The binder, an antibody Fv, covers a patch of strands and adjoining loops on a BamE domain-containing outer membrane protein assembly factor from an unclassified Pseudoalteromonas. Tyrosines dot this surface, alongside polar and charged side chains. All structures and binding effects described here come from computer prediction, not from experiment.

Target: MKKFLLFVFLIIPTLTNASETEELKRLVISLNQHVVNLEKRVAELEQQIKSKPTNITIEKAAWRKLKRGMSFSQVRAILGEPKKIVAGYATYWYYSSQLYSSRVSFNNYEKVSGWDEPN

Starting Fv: VH: QVQLVESGGGVVQPGRSLRLSCAASGFTFSKYSMHWVRQAPGKGLEWVAIIMNKRNQKYYADSVKGRFTISRDNSKNTLHLQMNSLRAEDTAIYYCAREANSADNPNGGPAMDVWGQGTTVTVSS VL: QSVLTQPPSVSEAPRQRVTISCSGSSSNIGPNDVNWYQQFPGKAPKLLIYYNDERPSGVSDRFSGSKSGTSASLAISGLQSEDEAYYYCAAWDMSIESWVFGGGTKLTVL

Modelled complex:
Amino acid sequence: MKKFLLFVFLIIPTLTNASETEELKRLVISLNQHVVNLEKRVAELEQQIKSKPTNITIEKAAWRKLKRGMSFSQVRAILGEPKKIVAGYATYWYYSSQLYSSRVSFNNYEKVSGWDEPN
Amino acid sequence: QVQLVESGGGVVQPGRSLRLSCAASGFTFSKYSMHWVRQAPGKGLEWVAIIMNKRNQKYYADSVKGRFTISRDNSKNTLHLQMNSLRAEDTAIYYCAREANSADNPNGGPAMDVWGQGTTVTVSS
Amino acid sequence: QSVLTQPPSVSEAPRQRVTISCSGSSSNIGPNDVNWYQQFPGKAPKLLIYYNDERPSGVSDRFSGSKSGTSASLAISGLQSEDEAYYYCAAWDMSIESWVFGGGTKLTVL
Repeated sequence: MKKFLLFVFLIIPTLTNASETEELKRLVISLNQHVVNLEKRVAELEQQIKSKPTNITIEKAAWRKLKRGMSFSQVRAILGEPKKIVAGYATYWYYSSQLYSSRVSFNNYEKVSGWDEPN
Repeated sequence: QVQLVESGGGVVQPGRSLRLSCAASGFTFSKYSMHWVRQAPGKGLEWVAIIMNKRNQKYYADSVKGRFTISRDNSKNTLHLQMNSLRAEDTAIYYCAREANSADNPNGGPAMDVWGQGTTVTVSS
Repeated sequence: QSVLTQPPSVSEAPRQRVTISCSGSSSNIGPNDVNWYQQFPGKAPKLLIYYNDERPSGVSDRFSGSKSGTSASLAISGLQSEDEAYYYCAAWDMSIESWVFGGGTKLTVL
């Protein structure tokens, strides 16, 4: 770890002109995108672990407790962990493999914007 | 007073490039996601692109992907649209728009709550 | 062809009520909030309704929005000549990862 950091410090002082600053900005942008992708993959893996069967049945009555503006934690308290999370501009939580069923939608404020009850 | 002012429009030939700018004032620019929306003569509104305030994440309409690049400079309170490989169908008024955030709509959701007056781009032989 | 479908025009007499429909799908209006925009000829659009049914400050309570399933509606009561404009619905579409607008509805006050 210390050897890696020293190697990085030795490179950074040689990249002080405007062209080298632009290369560093591109690297920061690339790393930020990689972090976003990794956060998505971690969320997917955590969901796979949490979604292992416990024979919990989510009734339609629980879905009728949902309201616009609820947070992630409020929805988890009502419905439990989703089977799949699709993150992006908006976030979608799926509680089944069927598209457009058993789904909760969150806007970019991370607040519930809509949902589709189980069939 | 919250204001958005677009510039950089003009008449260009197909295949050429233009760079649009949008100057923002009256609000903390870095806290807002920003949009470009266009309107062809006699037509409706067409969404073009967004750059989000978080992580500078970007989304584009399919009609402009690979040709247009949205960007922002928070130190200068400016939004940009780099338009390459322009086509006749890109002829439109281009509007800059601010997306409201939770401070504006604490119990609501995203909307384009402030618009500029637009800048005209004409792509013509 | 816009992704969201609106009637091209509606008309009604002064002081009456008119509704403007917006038909979408399970990829846009179904899961996502609907906005409405008003545009006078030669002017920039103005936000009229957000979050399906909320009004920004300064928008008259004669304007109201609603959403049911994959469709939305804008209602305008007490019609006035200054309400003559184009009206657009908008929503995020998850399948194409884009905001989408309706084709616009021209309101004429007879």

Numbering runs sequentially along each chain. Binder residues are labelled heavy or light, and unlabelled ones belong to the target. Each round modifies the baseline, the best design so far.

## Round 1

Heavy I50R replaces an isoleucine resting against Y89, and heavy P110S a proline grazing Y89, N107 and N108. With these in place, the binder is predicted to fall far short of the baseline. No reliable pose emerges. A charge may be unwelcome beside the Y89 ring, though either substitution could be responsible.

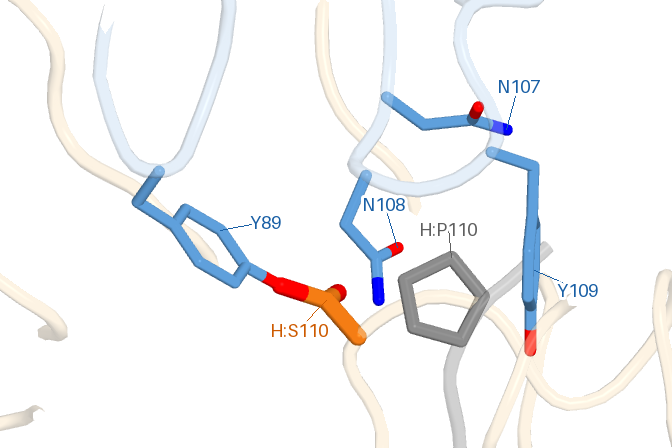
Heavy P110S with Y89, N107, N108 and Y109, showing the old side chain in gray, the new in orange and target residues in blue. The close-ups each come from a single predicted structure, whose polar contacts are dashed; the text follows the consensus of the predictions, so the two can differ.

## Round 2

Heavy G109L, light D33Q and light Y51W come together. The glycine has no stable contact, the aspartate brushes S113, and the tyrosine lies against R68 with a backbone hydrogen bond. The variant looks like a worse binder in the model. Light Q33 hydrogen-bonds to the S113 backbone and light W51 meets R68 and S113, while heavy L109 stays unengaged. Losing the bond to R68 may outweigh these gains.

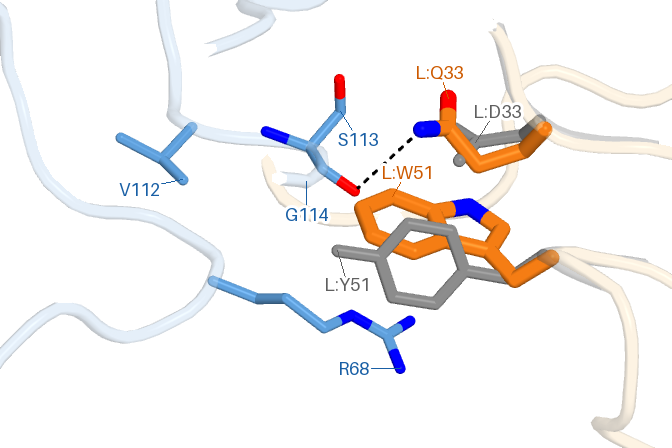
Light Y51W and D33Q with R68 and S113, the old binder overlaid on the new pose.

## Round 3

Light G30S changes a glycine with no lasting contact, and light N52Q an asparagine skimming R68. Following these substitutions, the target is predicted to be bound better, and both enter the baseline. Light S30 hydrogen-bonds to D116, light Q52 makes no stable contact, and heavy G109 and P110 engage Y109. A hydroxyl facing a carboxylate is a plausible gain, although it is not tested alone.

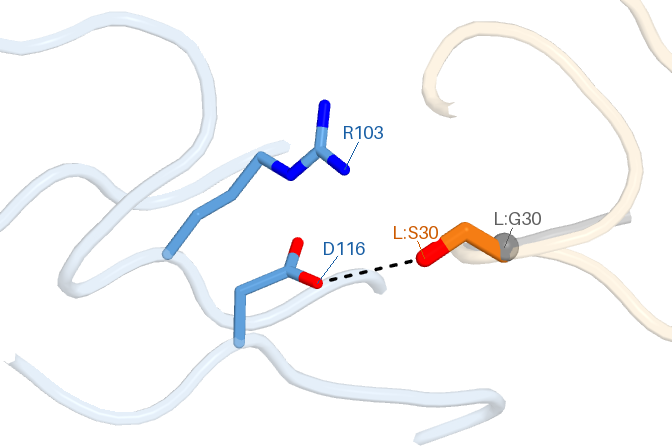
Light G30S with R103 and D116.

## Round 4

Heavy P110N removes a proline lying against N107 and Y109, while light N32L replaces an asparagine now just touching A90, Y92 and S113. By prediction, the variant probably binds far less strongly. Light L32 settles against Y92, but heavy N110 only grazes the target, and heavy N101 and G109 lose their backbone bonds to Y109. That loosened hold may explain the drop.

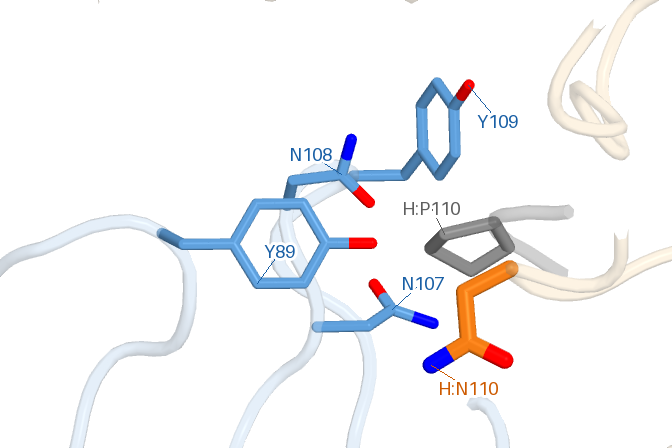
Heavy P110N with Y89, N107, N108 and Y109.

## Round 5

Light S26R alters a serine that contacts Y100 and makes a backbone bond to R103. Light S30L alters the serine bonded to D116. With this pair, the binder appears in the model to outbind the baseline, and takes its place. Light R26 keeps the R103 bond and forms a salt bridge with D116, against which light L30 also rests. Light P31 and K67 gain bonds to the G114 and S113 backbone. Charge pairing and closer packing may both contribute.

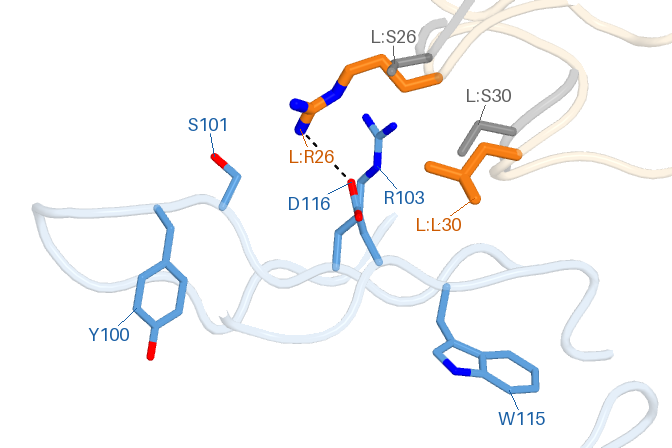
Light S26R and S30L with Y100, R103 and D116.

## Round 6

Heavy A100I, light D53S and light M94L change, respectively, a residue backbone-bonded to Y109, the salt-bridge partner of R68, and a methionine against Y92 and R103. This variant looks like a much worse binder in the prediction. Heavy I100 keeps its bond, but light S53 merely brushes R68 and light L94 retains only Y92. Lost charge pairing and shorter reach are plausible causes.

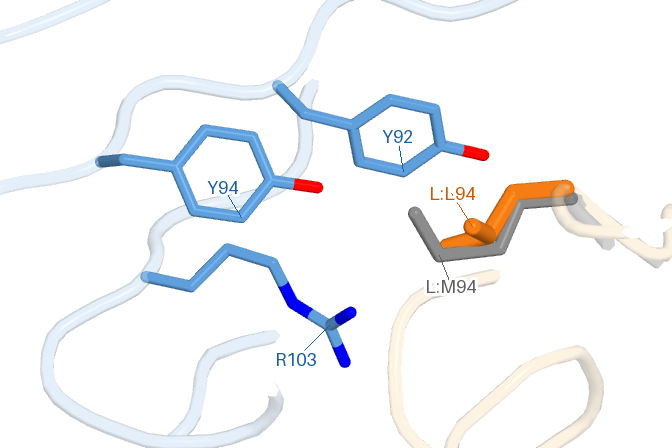
Light M94L with Y92, Y94 and R103.

## Round 7

Heavy I50V shortens a side chain against Y89, and heavy P110V replaces a proline contacting Y89, N107, N108 and Y109. Following these changes, the target is expected to be bound worse than by the baseline. Heavy V50 still reaches Y89, while heavy V110 keeps its other partners but loses that one. Thinner packing around the ring may be the cost.

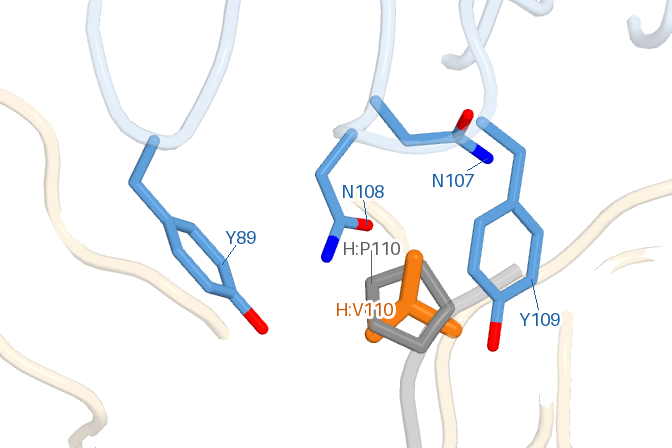
Heavy P110V with Y89, N107, N108 and Y109.

## Round 8

Heavy N105W, light D33Y and light D53Y put aromatics in place of an asparagine grazing Y109, an aspartate hydrogen-bonded to N107, and the aspartate paired with R68. The computed result is that the variant probably binds much less strongly. Its pose is too uncertain to assign contacts, but large rings may crowd sites that held small polar groups.

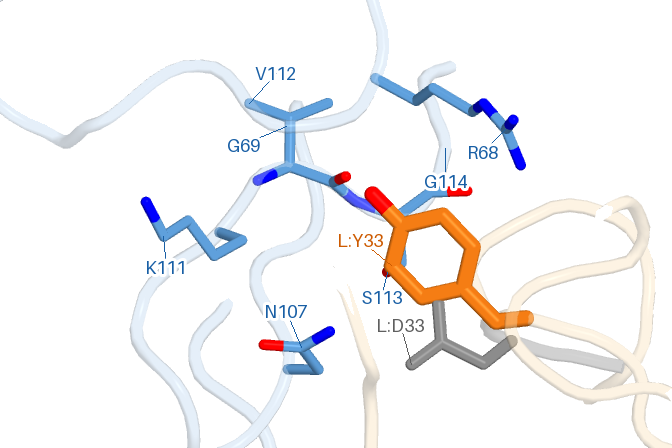
Light D33Y with R68, N107 and S113, the variant overlaid on the earlier pose.

## Round 9

Heavy Y59R and E99R replace residues that lie against Y89, the tyrosine bonding to its backbone and the glutamate to Y89 and N108. Light D33T changes the aspartate bonded to N107. With all three, the binder is predicted to underperform the baseline badly. The model settles on no dependable pose. Arginine cannot accept hydrogen bonds as a carboxylate does, and the added charge may disrupt the surroundings of Y89.

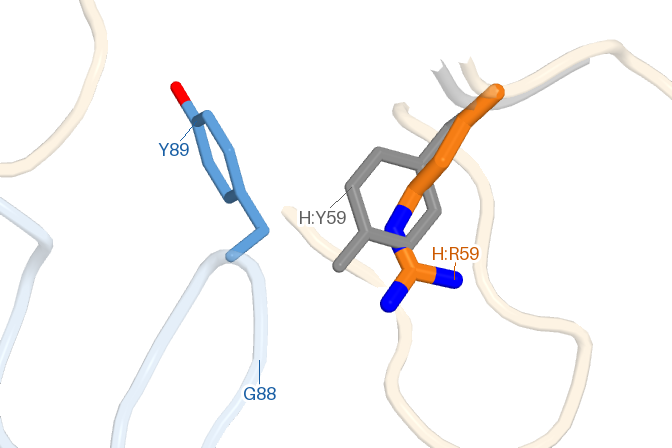
Heavy Y59R with G88 and Y89, the variant overlaid on the earlier pose.

## Round 10

Heavy I50M and Y59R both change neighbours of Y89, while light S27P changes a serine without a stable contact. The variant looks far worse than the baseline in the model. Heavy M50 still meets Y89, but heavy R59 disengages. Light P27 skims Y100, and light R26 loses its bond to R103. Removing the tyrosine's ring and hydroxyl is a likely contributor.

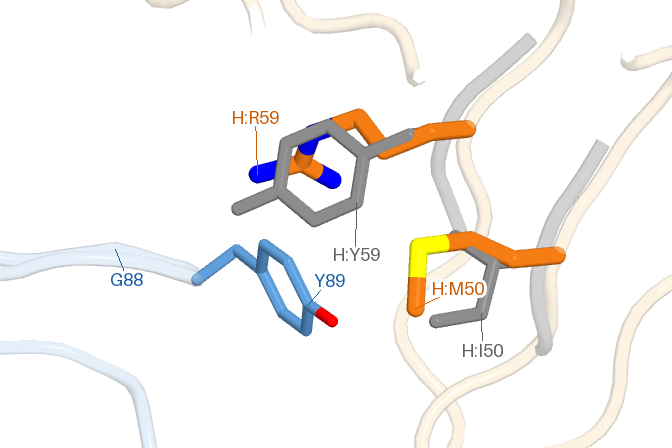
Heavy Y59R and I50M with G88 and Y89.

## Round 11

Heavy Y59L again replaces the tyrosine holding Y89, and light L30I reshapes the leucine against D116. Following these substitutions, the target is predicted to be bound less well. Heavy L59 hardly reaches Y89 and cannot hydrogen-bond through its side chain. Light I30 only brushes R103 and the stretch from S113 to D116. Hydrophobicity alone seems insufficient without the shape to fit.

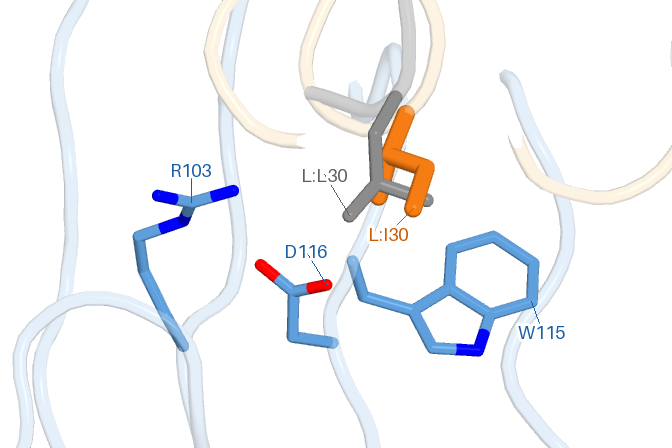
Light L30I with R103, W115 and D116.

## Round 12

Light P31T changes a proline backbone-bonded to S113 and G114. Light Y51L changes a tyrosine that lies against R68 and bonds to R68, G69 and V112. The variant probably binds far less strongly, according to the model. Light T31 rests against R103 instead, light L51 keeps only its backbone bond to R68, and heavy A100 and G109 lose their bonds to Y109. The proline's rigidity and the tyrosine's hydroxyl may have helped seat this pose.

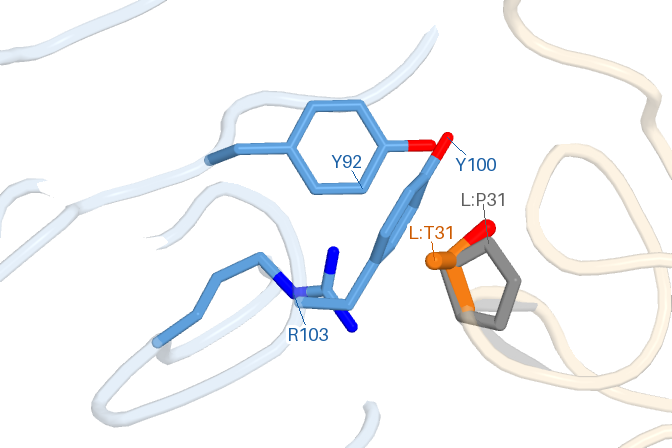
Light P31T with Y92, Y100 and R103, the old binder overlaid on the new pose.

## Round 13

Heavy N105D alters a residue skimming Y109, heavy P110N the proline against Y89 and N107 to Y109, and light R26Y the arginine bonded to R103 and D116. With these in place, the binder is predicted to outbind the baseline, and all three are kept.

The pose shifts. Light Y26 lies against Y100, heavy D105 has no stable contact, and heavy N110 only grazes Y89. Heavy K31 and N53 take over hydrogen bonding to Y109, and heavy N101 bonds to N108. Aromatic packing and the new seating may compensate for the lost salt bridge. Heavy P110N also featured in the setback of round 4, so its value may depend on its companions.

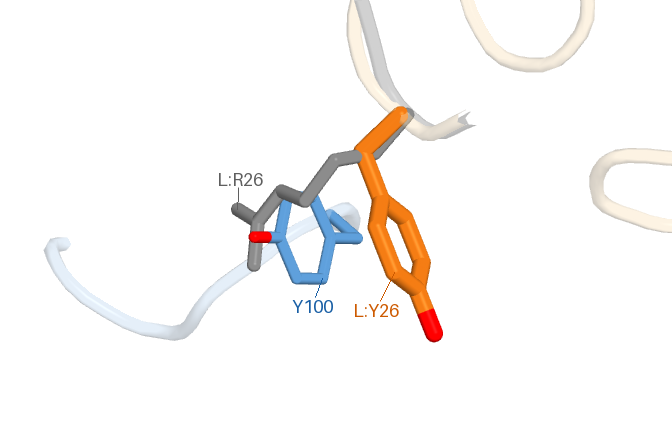
Light R26Y with Y100, the old binder overlaid on the new pose.

## Round 14

Heavy A103P changes an alanine backbone-bonded to Y109, light N32L an asparagine touching and hydrogen-bonded to Y92, and light M94P a methionine against V86 and Y92. The variant looks like a weaker binder in the prediction. Heavy P103 touches Y109 without the bond, light L32 moves to R103, S105, G114 and W115, and light P94 loses V86. The extra packing apparently fails to replace the hydrogen bonds.

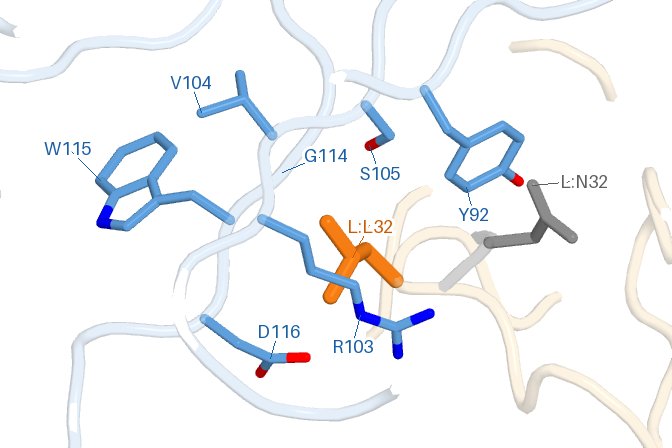
Light N32L with Y92, R103, S105, G114 and W115.

## Round 15

Light L30S replaces a leucine now resting against Y100 and backbone-bonded to R103, and light M94P again removes the methionine spanning V86 and Y92. Following this pair, the target is expected to be bound much worse. Light S30 bonds to D116 and light P94 keeps only Y92. The pose shifts, and heavy K31, N53 and N101 lose their bonds to Y109 and N108. The lost hydrophobic packing may have supported the baseline's seating.

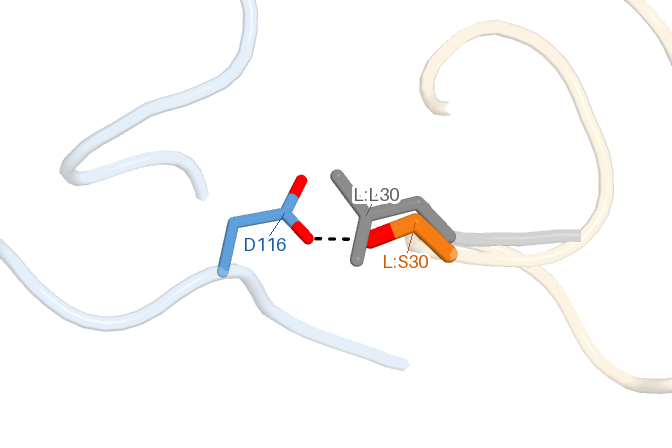
Light L30S with D116, the old binder overlaid on the new pose.

## Round 16

Heavy A103P and light N32L return, replacing hydrogen-bonding partners of Y109 and Y92, with light M94 left intact. In the model, the variant probably binds far less strongly. The pose moves, and both new residues touch those tyrosines without bonding, plausibly because proline lacks a backbone NH and leucine a polar side chain. The drop exceeds that of round 14, so light M94P seems to soften it, for reasons the contacts leave unclear.

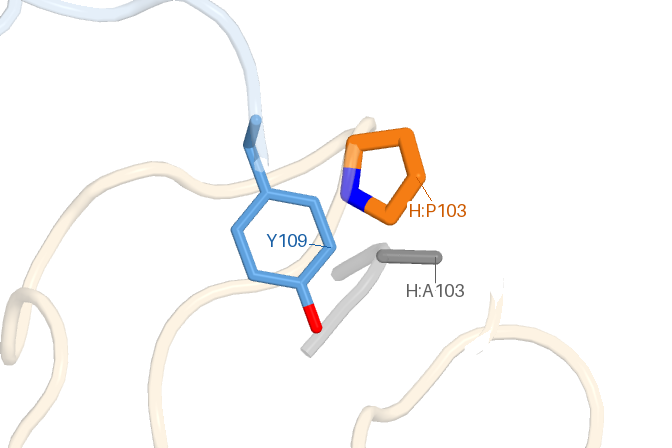
Heavy A103P with Y109.

## Round 17

Heavy E99D shortens the glutamate bonded to Y89 and N108. Heavy P106D replaces a proline backbone-bonded to N107 and nestled against Y109 and K111. With both in place, the binder is predicted to trail the baseline by a wide margin. Heavy D99 meets Y109 instead, and heavy D106 only skims R68 and G69. Aspartate may be too short for the former site and too polar for the latter.

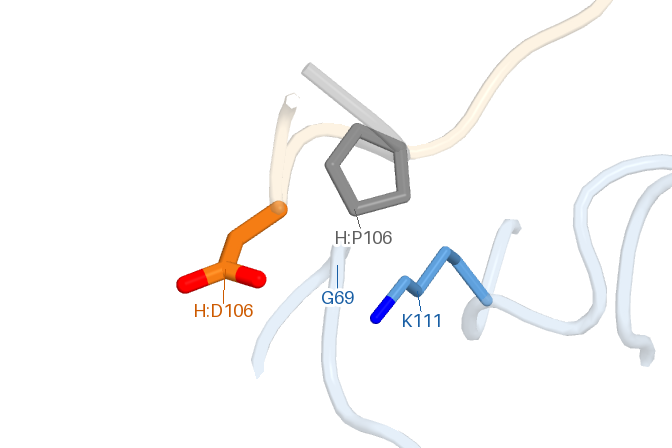
Heavy P106D with G69 and K111, the old binder overlaid on the new pose.

## The resulting design

The best design is that of round 13, with a confidently modelled interface and far better predicted binding than the start. It carries heavy N105D and P110N, and light S26Y, G30L and N52Q.

Final Fv: VH: QVQLVESGGGVVQPGRSLRLSCAASGFTFSKYSMHWVRQAPGKGLEWVAIIMNKRNQKYYADSVKGRFTISRDNSKNTLHLQMNSLRAEDTAIYYCAREANSADDPNGGNAMDVWGQGTTVTVSS VL: QSVLTQPPSVSEAPRQRVTISCSGSYSNILPNDVNWYQQFPGKAPKLLIYYQDERPSGVSDRFSGSKSGTSASLAISGLQSEDEAYYYCAAWDMSIESWVFGGGTKLTVL

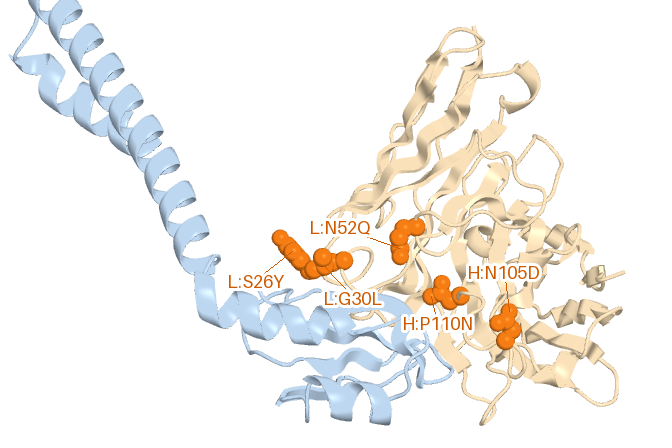
The final complex, with the target in pale blue, the binder in pale orange and the changed side chains as orange spheres.

The predictions favor enclosing Y89 with hydrophobic and aromatic side chains: heavy I50, M52 and Y59, and light W92 and W99. Hydrogen bonds complete the hold, from heavy Y59 to the Y89 backbone and from the long carboxylate of heavy E99 to Y89 and N108. The loop from N107 to Y109 suits backbone bonds from heavy K31, A103 and P106, together with the amides of heavy N53 and N101.

On the light side, the models favor a ring at light 26 and leucine at light 30 against Y100, proline at light 31 by Y92 and R103, asparagine at light 32 for Y92, methionine at light 94 reaching V86, and tyrosine at light 51 against R68. They disfavor arginines around Y89, large rings in place of the light-chain aspartates, and trading hydrogen bonds for packing alone. Because every substitution is tested in combination, these preferences remain inferences.